# Reading the CarD interface, swap by swap

One histidine stood out on this face of CarD, a polar ring set among methionines. CarD is an RNA polymerase-binding transcription factor, here from Bacillota, and its partner was a 63-residue minibinder. Every structure and every effect on binding was computed, not measured.

Target sequence: MFNIGDKVVYPMHGAGIIEAIEEKEILGKKRKYYIMKMPLGDMKVMIPLDNVEDIGLRDIISMDEVEQVIAVLNDDTTKMPKNWNRRYRANLDKIKSGDIYEVAAVVRNLMLRDKEKGLSTGEKKMLNNAKQILISELVLARGIEEKMAEALINEAVQ

Starting binder: MFDYRVKELRIIPEGDYYIISLIKQKEDNPEDVVVYEVKVPRDEPEEARKVARKLLKRYAEEQ

Here is the predicted structure of the unmutated complex.
């Protein structure tokens, strides 16, 4: 259960802040929703209270954990499957896990691959999505602007 | 798993804004919904349509 003001992460979507808990009628049903304000853009995401465990909502990482994320970005690339379909699925599974270290590793590996070989259209979209997830969490965890978070990522990935 | 499908996209004027809502529902559990909401100034109807298209493109993506 989360409280108003909590900084949380929605896997695949990124970090946001619980702004309110409101009753909403959606698709003909009245339910209580977390109203989550996302730091990137002026978007709100609404999630039924009773679904949070199923979707894997979690607290943001600490400042110490931010340093570990940066270390992952700065580390050497790891082996990815050679087959495009297996590589795409492996990376997607890591992003879906909601584990920010896995997400950071995907960002690092795809950025380095893009520099050396280029990425498919699907991989470019995946990289952009994973980067936005990582940026949103760094923004909230470190209290910095989006452009600064993006710069930290770009500078960390050698 | 995140097997959500777009159920509804709404653009509703409310006060000084258009409220653009994308509603997704899990295929195997109709009680699992997620709603994405963006506000656009009422005097920018073209921007409201652009935002609606951007929400669909980003969050109605194939798996």
């Amino acid at each position: 259960m989360f409280n108003i003001g909590d900084k949380v992460v929605y896997p695949m979507h990124g970090a946001g802040i619980i702004e309110a808990i409101e009753e909403k009628e959606i698709l003909g049903k009245k339910r209580k929703y977390y109203i989550m304000k996302m730091p990137l853009g002026d978007m709100k995401v609404m999630i039924p209270l009773d679904n949070v465990e199923d979707i894997g909502l979690r607290d943001i990482i600490s400042m110490d954990e931010v340093e570990q994320v940066i270390a992952v970005l700065n580390d050497d690339t790891t082996k990815m499957p050679k087959n495009w379909n297996r590589r795409y699925r492996a990376n997607l599974d890591k992003i879906k896990s909601g584990d920010i270290y896995e997400v950071a590793a995907v960002v690092r590996n795809l950025m380095l691959r893009d520099k050396e070989k280029g990425l498919s259209t699907g991989e470019k979209k995946m990289l952009n999505n994973a980067k936005q997830i990582l940026i949103s969490e760094l923004v909230l965890a470190r209290g910095i602007e989006e452009k600064m978070a993006e710069a930290l990522i770009n500078e960390a990935v050698q | 798993m995140f097997d959500y499908r777009v159920k509804e996209l709404r653009i509703i004027p409310e006060g000084d804004y258009y409220i653009i809502s994308l509603i997704k529902q899990k295929e195997d559990n109709p009680e699992d919904v997620v709603v994405y909401e963006v506000k656009v100034p009422r005097d920018e109807p073209e921007e409201a349509r652009k935002v609606a298209r951007k929400l669909l493109k980003r969050y109605a993506e194939e798996q």

That histidine was the target's H13. Nearby, the binder's third strand paired with the target's strand from K44 to M46. Swaps always refer to the binder, and each mutant was built on the running best, initially the starting design.

## The paired strand and its surroundings

We began with Y4R+E37K, which underperformed badly in silico. Y4, on the first strand, had only grazed the target's I55, while E37 had made a backbone hydrogen bond with K44 and packed against M46. The mutant could not be placed reliably. A lysine beside the target's K44 may have been repelled, though Y4R could also have been responsible.

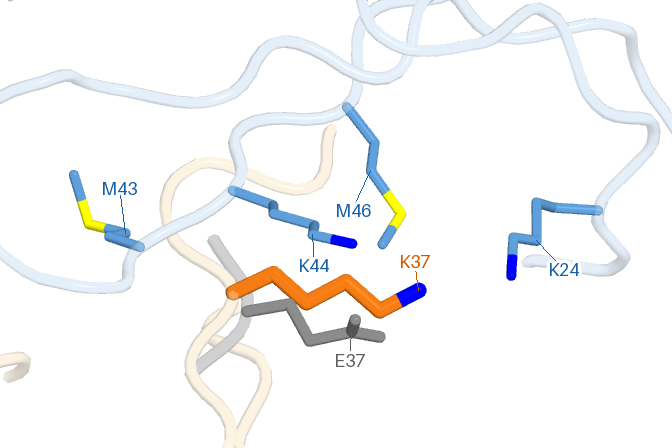
E37K laid onto the earlier pose near the target's K44 and M46, with the old side chain gray, the new one orange and target residues blue. Throughout, dashed lines are the polar contacts of just the one model drawn; the discussion ignores those that don't recur across predictions.

K7A+V33Y was far inferior by the score and also gave no dependable pose. On the first strand, K7 had rested against the target's L27. V33, on the third, had lightly brushed several target residues, including M46, P48 and N51. Alanine may have been too short to reach L27, or tyrosine too large for the valine's space.

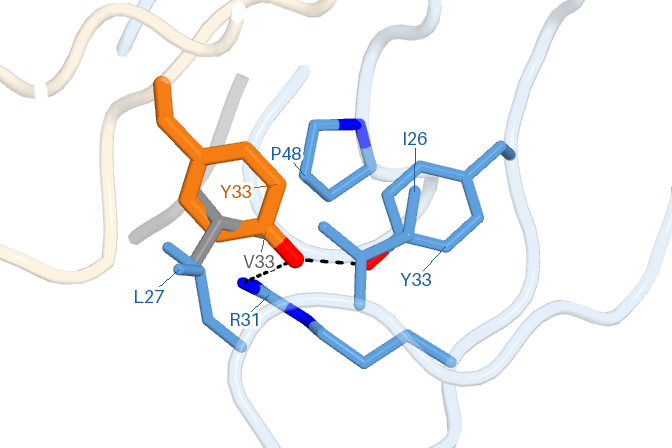
V33Y among the target's I26, L27, R31, Y33 and P48.

With E37D+R58F, the modelled interface deteriorated. The shorter aspartate kept both contacts, with the target's K44 and M46, but phenylalanine on the binder's helix lost R58's hydrogen bond to N129. The binder's M1 gained packing on Y10 and H13, while its E31 lost a backbone hydrogen bond to N51. The lost polar contacts may have outweighed the gain.

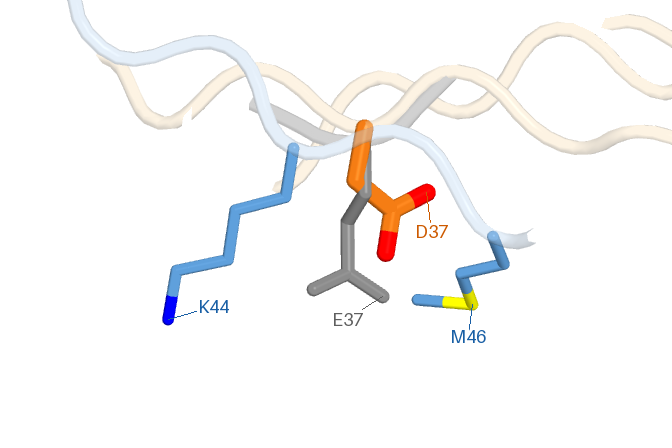
E37D beside the target's K44 and M46.

Q25E+V35K was predicted to be strongly deleterious. Q25, on the second strand, had leaned on the target's L27, and V35 had packed on I26 and M46 while pairing with the M46 backbone. No trustworthy pose emerged. Both swaps brought charge to a greasy patch, where shedding water would probably be costly.

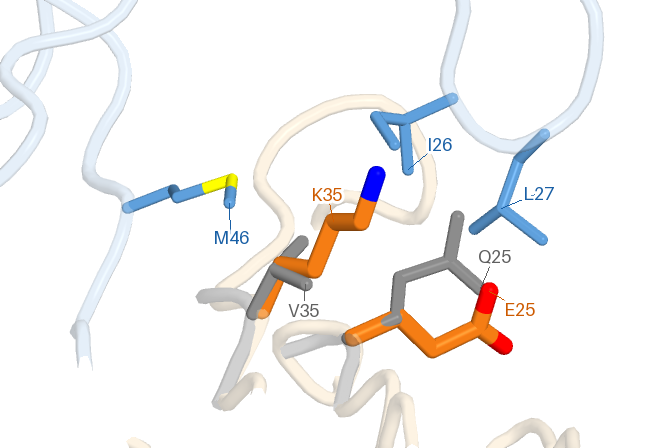
V35K and Q25E laid onto the earlier pose by the target's I26, L27 and M46.

Next came E37G+E61L, which underperformed in silico by a wide margin. Glycine kept the backbone bond to the target's K44 but no longer packed on M46. Near the binder's C-terminus, leucine gave up E61's salt bridge with K125. The binder's Q25 also left L27, and its E31 lost the bond to N51. Glycine's flexibility may have loosened the strand as well.

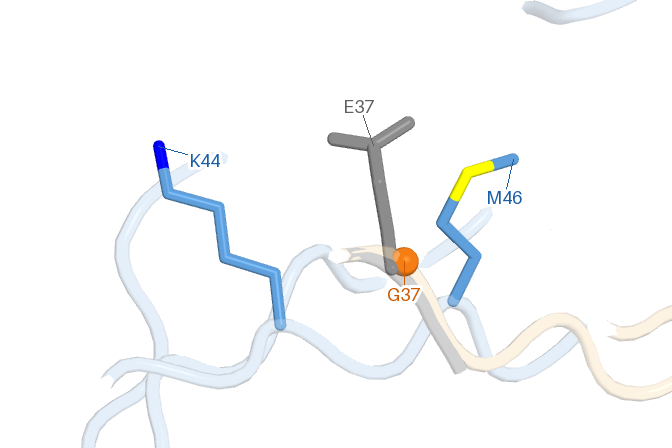
E37G next to the target's K44 and M46.

F2I+V35I proved inferior by the score. In the N-terminal loop, F2 had packed on the target's K96, which isoleucine scarcely reached. I35 kept the valine's contacts and added the target's Y33, but the binder's Q25 came away from L27. An extra hydrophobic contact apparently did not make up for the packing lost elsewhere.

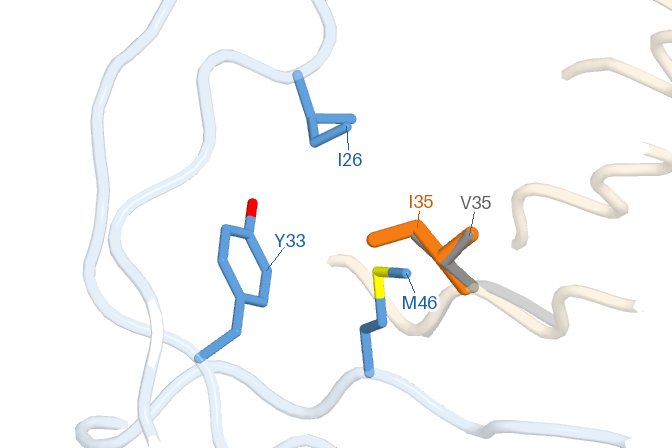
V35I with the target's I26, Y33 and M46.

The modelled interface deteriorated sharply with V35L+E37L, and no convincing pose remained. Both positions had paired with the target's backbone and packed on M46. Leucine is hydrophobic, but it branches farther out than valine and favors strands less, so shape may have mattered here as much as oiliness.

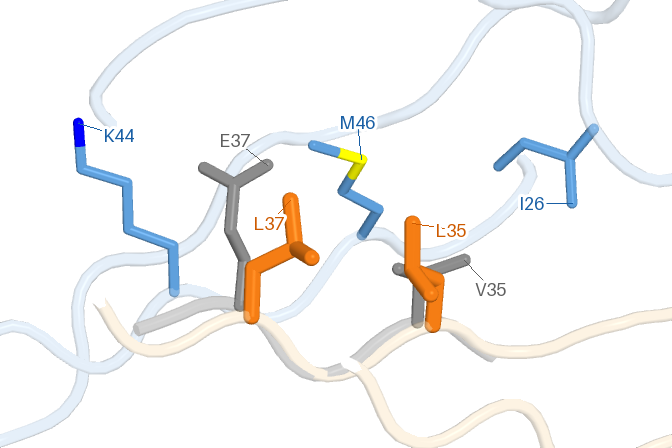
V35L and E37L facing the target's I26, K44 and M46.

## Around the target's H13, M43 and Y10

V38D+Y59L was far inferior by the score. V38 on the third strand and Y59 on the helix had both packed on the target's M43, with Y59 also touching H13. The mutant's position was uncertain, but a carboxylate against methionine and the loss of an aromatic ring were both plausible liabilities.

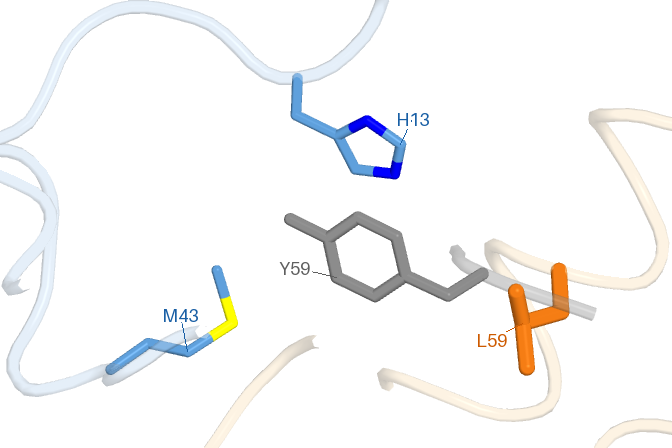
Y59L laid onto the earlier pose beside the target's H13 and M43.

For Y36A+V38Y, the prediction was severely deleterious, again without a reliable pose. Y36 had hydrogen-bonded to the target's H13 and packed on H13, M43 and V45. Alanine could offer neither the hydroxyl nor the broad ring, and a tyrosine replacing V38 may have crowded M43 instead of compensating.

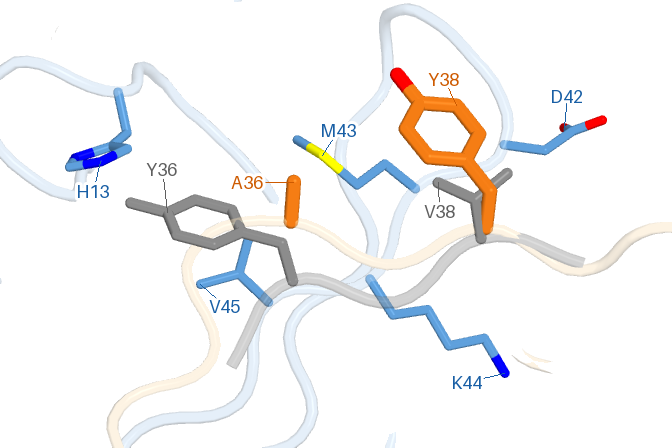
Y36A and V38Y laid onto the earlier pose near the target's H13, M43 and V45.

I23L+V34Y underperformed heavily in silico and could not be positioned with confidence. I23, on the second strand, had packed on the target's I26 and L27, and V34, on the third, against Y10. Both swaps removed beta-branched residues, which suit strands, and tyrosine added bulk that may not have fitted.

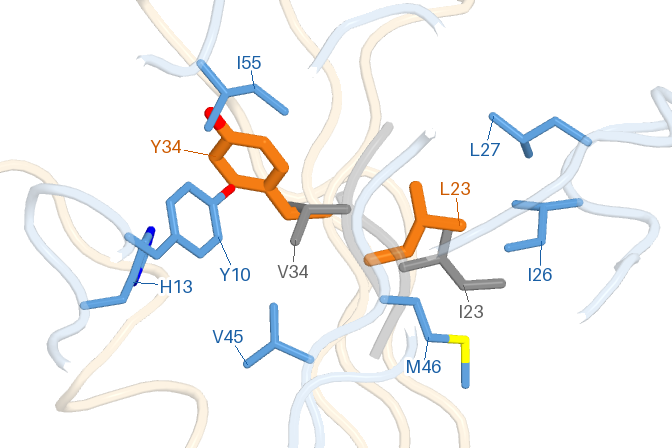
V34Y and I23L with the target's Y10, I26 and L27.

## The polar loop and the second strand

E31R+D32N outperformed the starting design in silico. In the loop before the third strand, E31 had formed a salt bridge with the target's K29. Arginine bridged to D50 instead and kept a backbone hydrogen bond to the target's own R31, despite their like charges, though the one to N51 was lost. N32 retained the aspartate's hydrogen bond to N51 and added hydrogen bonding and packing with D54. Removing two negative charges near two target aspartates probably helped. This mutant became the running best.

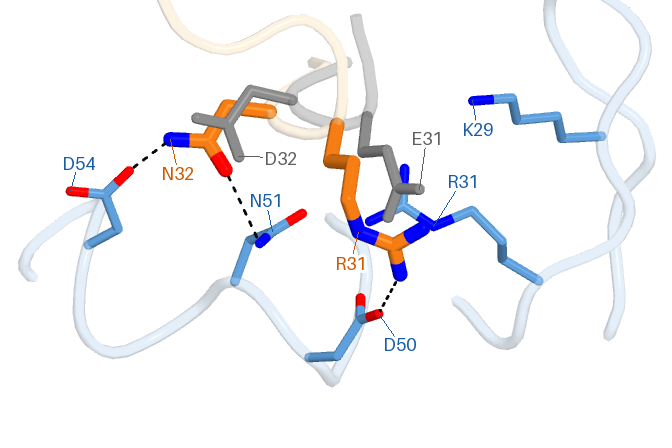
E31R and D32N among the target's K29, R31, D50, N51 and D54.

On that background, I23R+Q25N was predicted to be highly deleterious. R23 still packed on the target's L27 but lost I26, and the shorter N25 only skimmed L27. The binder's V35 also lost I26, and its R31 lost the bridge to D50. New contacts, from binder Y4 to N51 and I55 and from V33 to I26, did not compensate. A charged side chain seemed a poor cover for this hydrophobic patch.

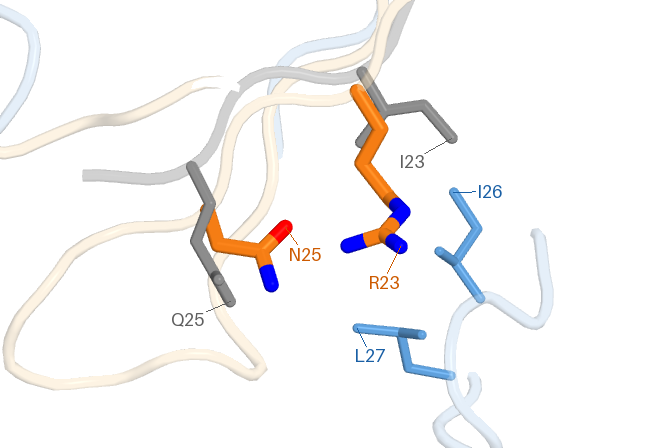
I23R and Q25N against the target's I26 and L27.

## The chain ends and the rim of the site

The modelled interface improved with M1S+S21Q. The N-terminal methionine had packed on the target's M12, whereas serine found no lasting partner. On the second strand, Q21 just reached I26 and M46, where S21 had made no stable contact, and the binder's Q25 left L27. These contacts did not readily explain the gain. Both swaps were carried forward.

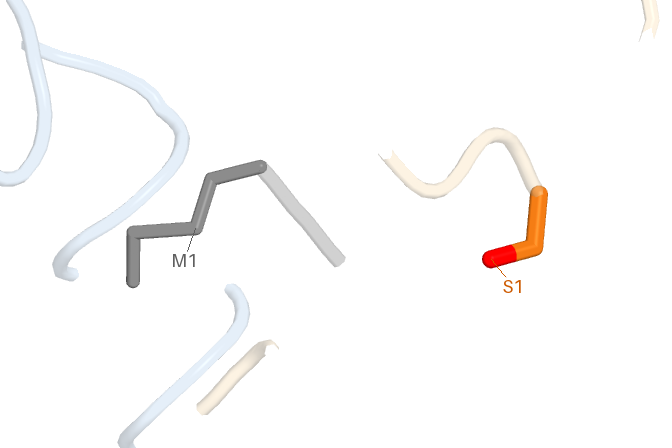
M1S, with the old binder laid onto the new pose and no target residue close enough to draw.

R58D+E62L was superior by the score and became the new running best. By then R58 had no persistent target contact, and aspartate made none either. Near the C-terminus, E62 had also been unengaged, but leucine packed on the target's M12 and H13. That added hydrophobic cover was the likelier source of the gain, although the swaps were never separated.

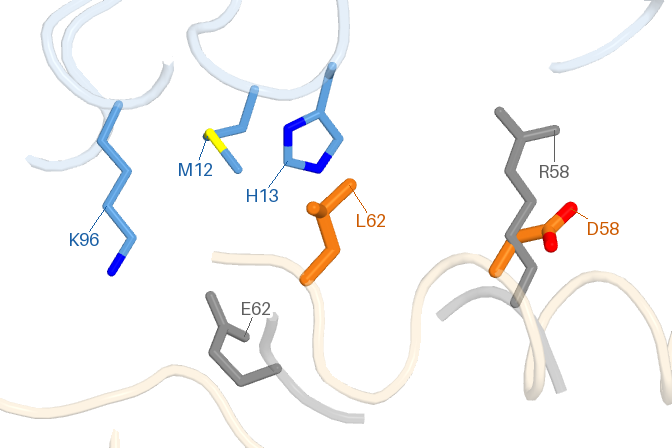
E62L and R58D with the target's M12, H13 and K96.

Y4N+R31I underperformed the running best substantially in silico. Y4 had come to hydrogen-bond with the target's N51 and D54 and to pack on I55, and asparagine kept none of this. The pose shifted, with I31 abandoning the arginine's bridge to D50 and lying against M12, L92 and M126. The binder's K26 lost its salt bridge and packing with D54, and V33 its backbone bond to N51. The binder seemed to have lost its hold on this polar rim.

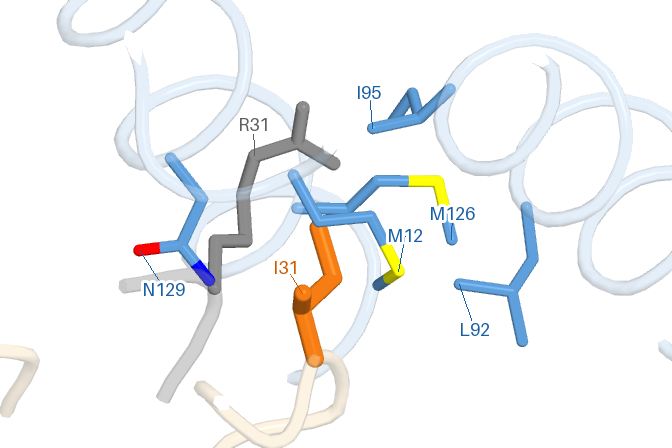
R31I near the target's M12, L92 and M126, with the old binder laid onto the new pose.

Y4W+D28S was predicted to be neutral, so the running best stood. Tryptophan kept the packing on the target's I55 but lost the hydrogen bonds to N51 and D54. Loop position 28 had no stable contact either way. The binder's K26 lost D54, while its R31 and N32 regained bonds to N51 and its Q25 returned to L27. Gains and losses may simply have balanced.

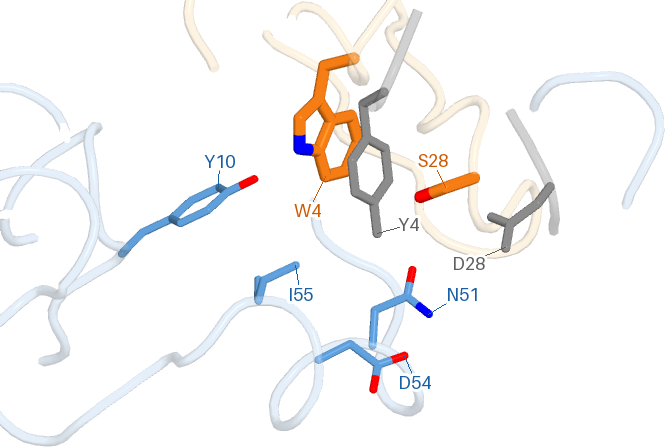
Y4W and D28S with the target's Y10, N51, D54 and I55.

## What CarD asked of a binder

The overall best carried M1S+S21Q+E31R+D32N+R58D+E62L. It far outperformed the start in silico, with a confidently predicted interface.

Final binder: SFDYRVKELRIIPEGDYYIIQLIKQKEDNPRNVVVYEVKVPRDEPEEARKVARKLLKDYAELQ

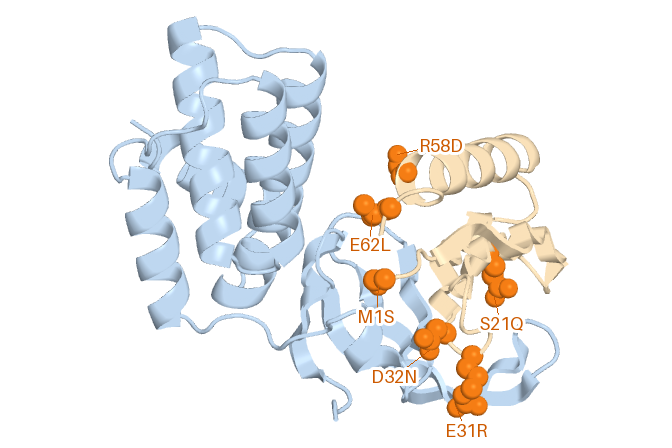
The final complex, with the target pale blue, the binder pale orange and side chains that differ from the start as orange spheres.

Because swaps came in pairs, each single-position preference remained an inference. The predictions favored an intact third strand, with the binder's V35 and E37 paired to the backbone of the target's M46 and K44. They favored compact, beta-branched side chains at binder positions 23, 33, 34, 35 and 38, with K7 and I23 covering the target's L27. Around the target's H13 and M43 they favored the binder's tyrosines 36 and 59, with leucine at 62 extending the cover to M12.

At the polar rim, the predictions favored arginine at binder position 31 for the target's D50, a neutral amide at 32 by N51, and an aromatic ring at 4 against I55. They disfavored mutants that put charge on the hydrophobic contacts at 23, 35 or 38, replaced strand valines with tyrosine, stripped away the rings by H13, or exchanged E37.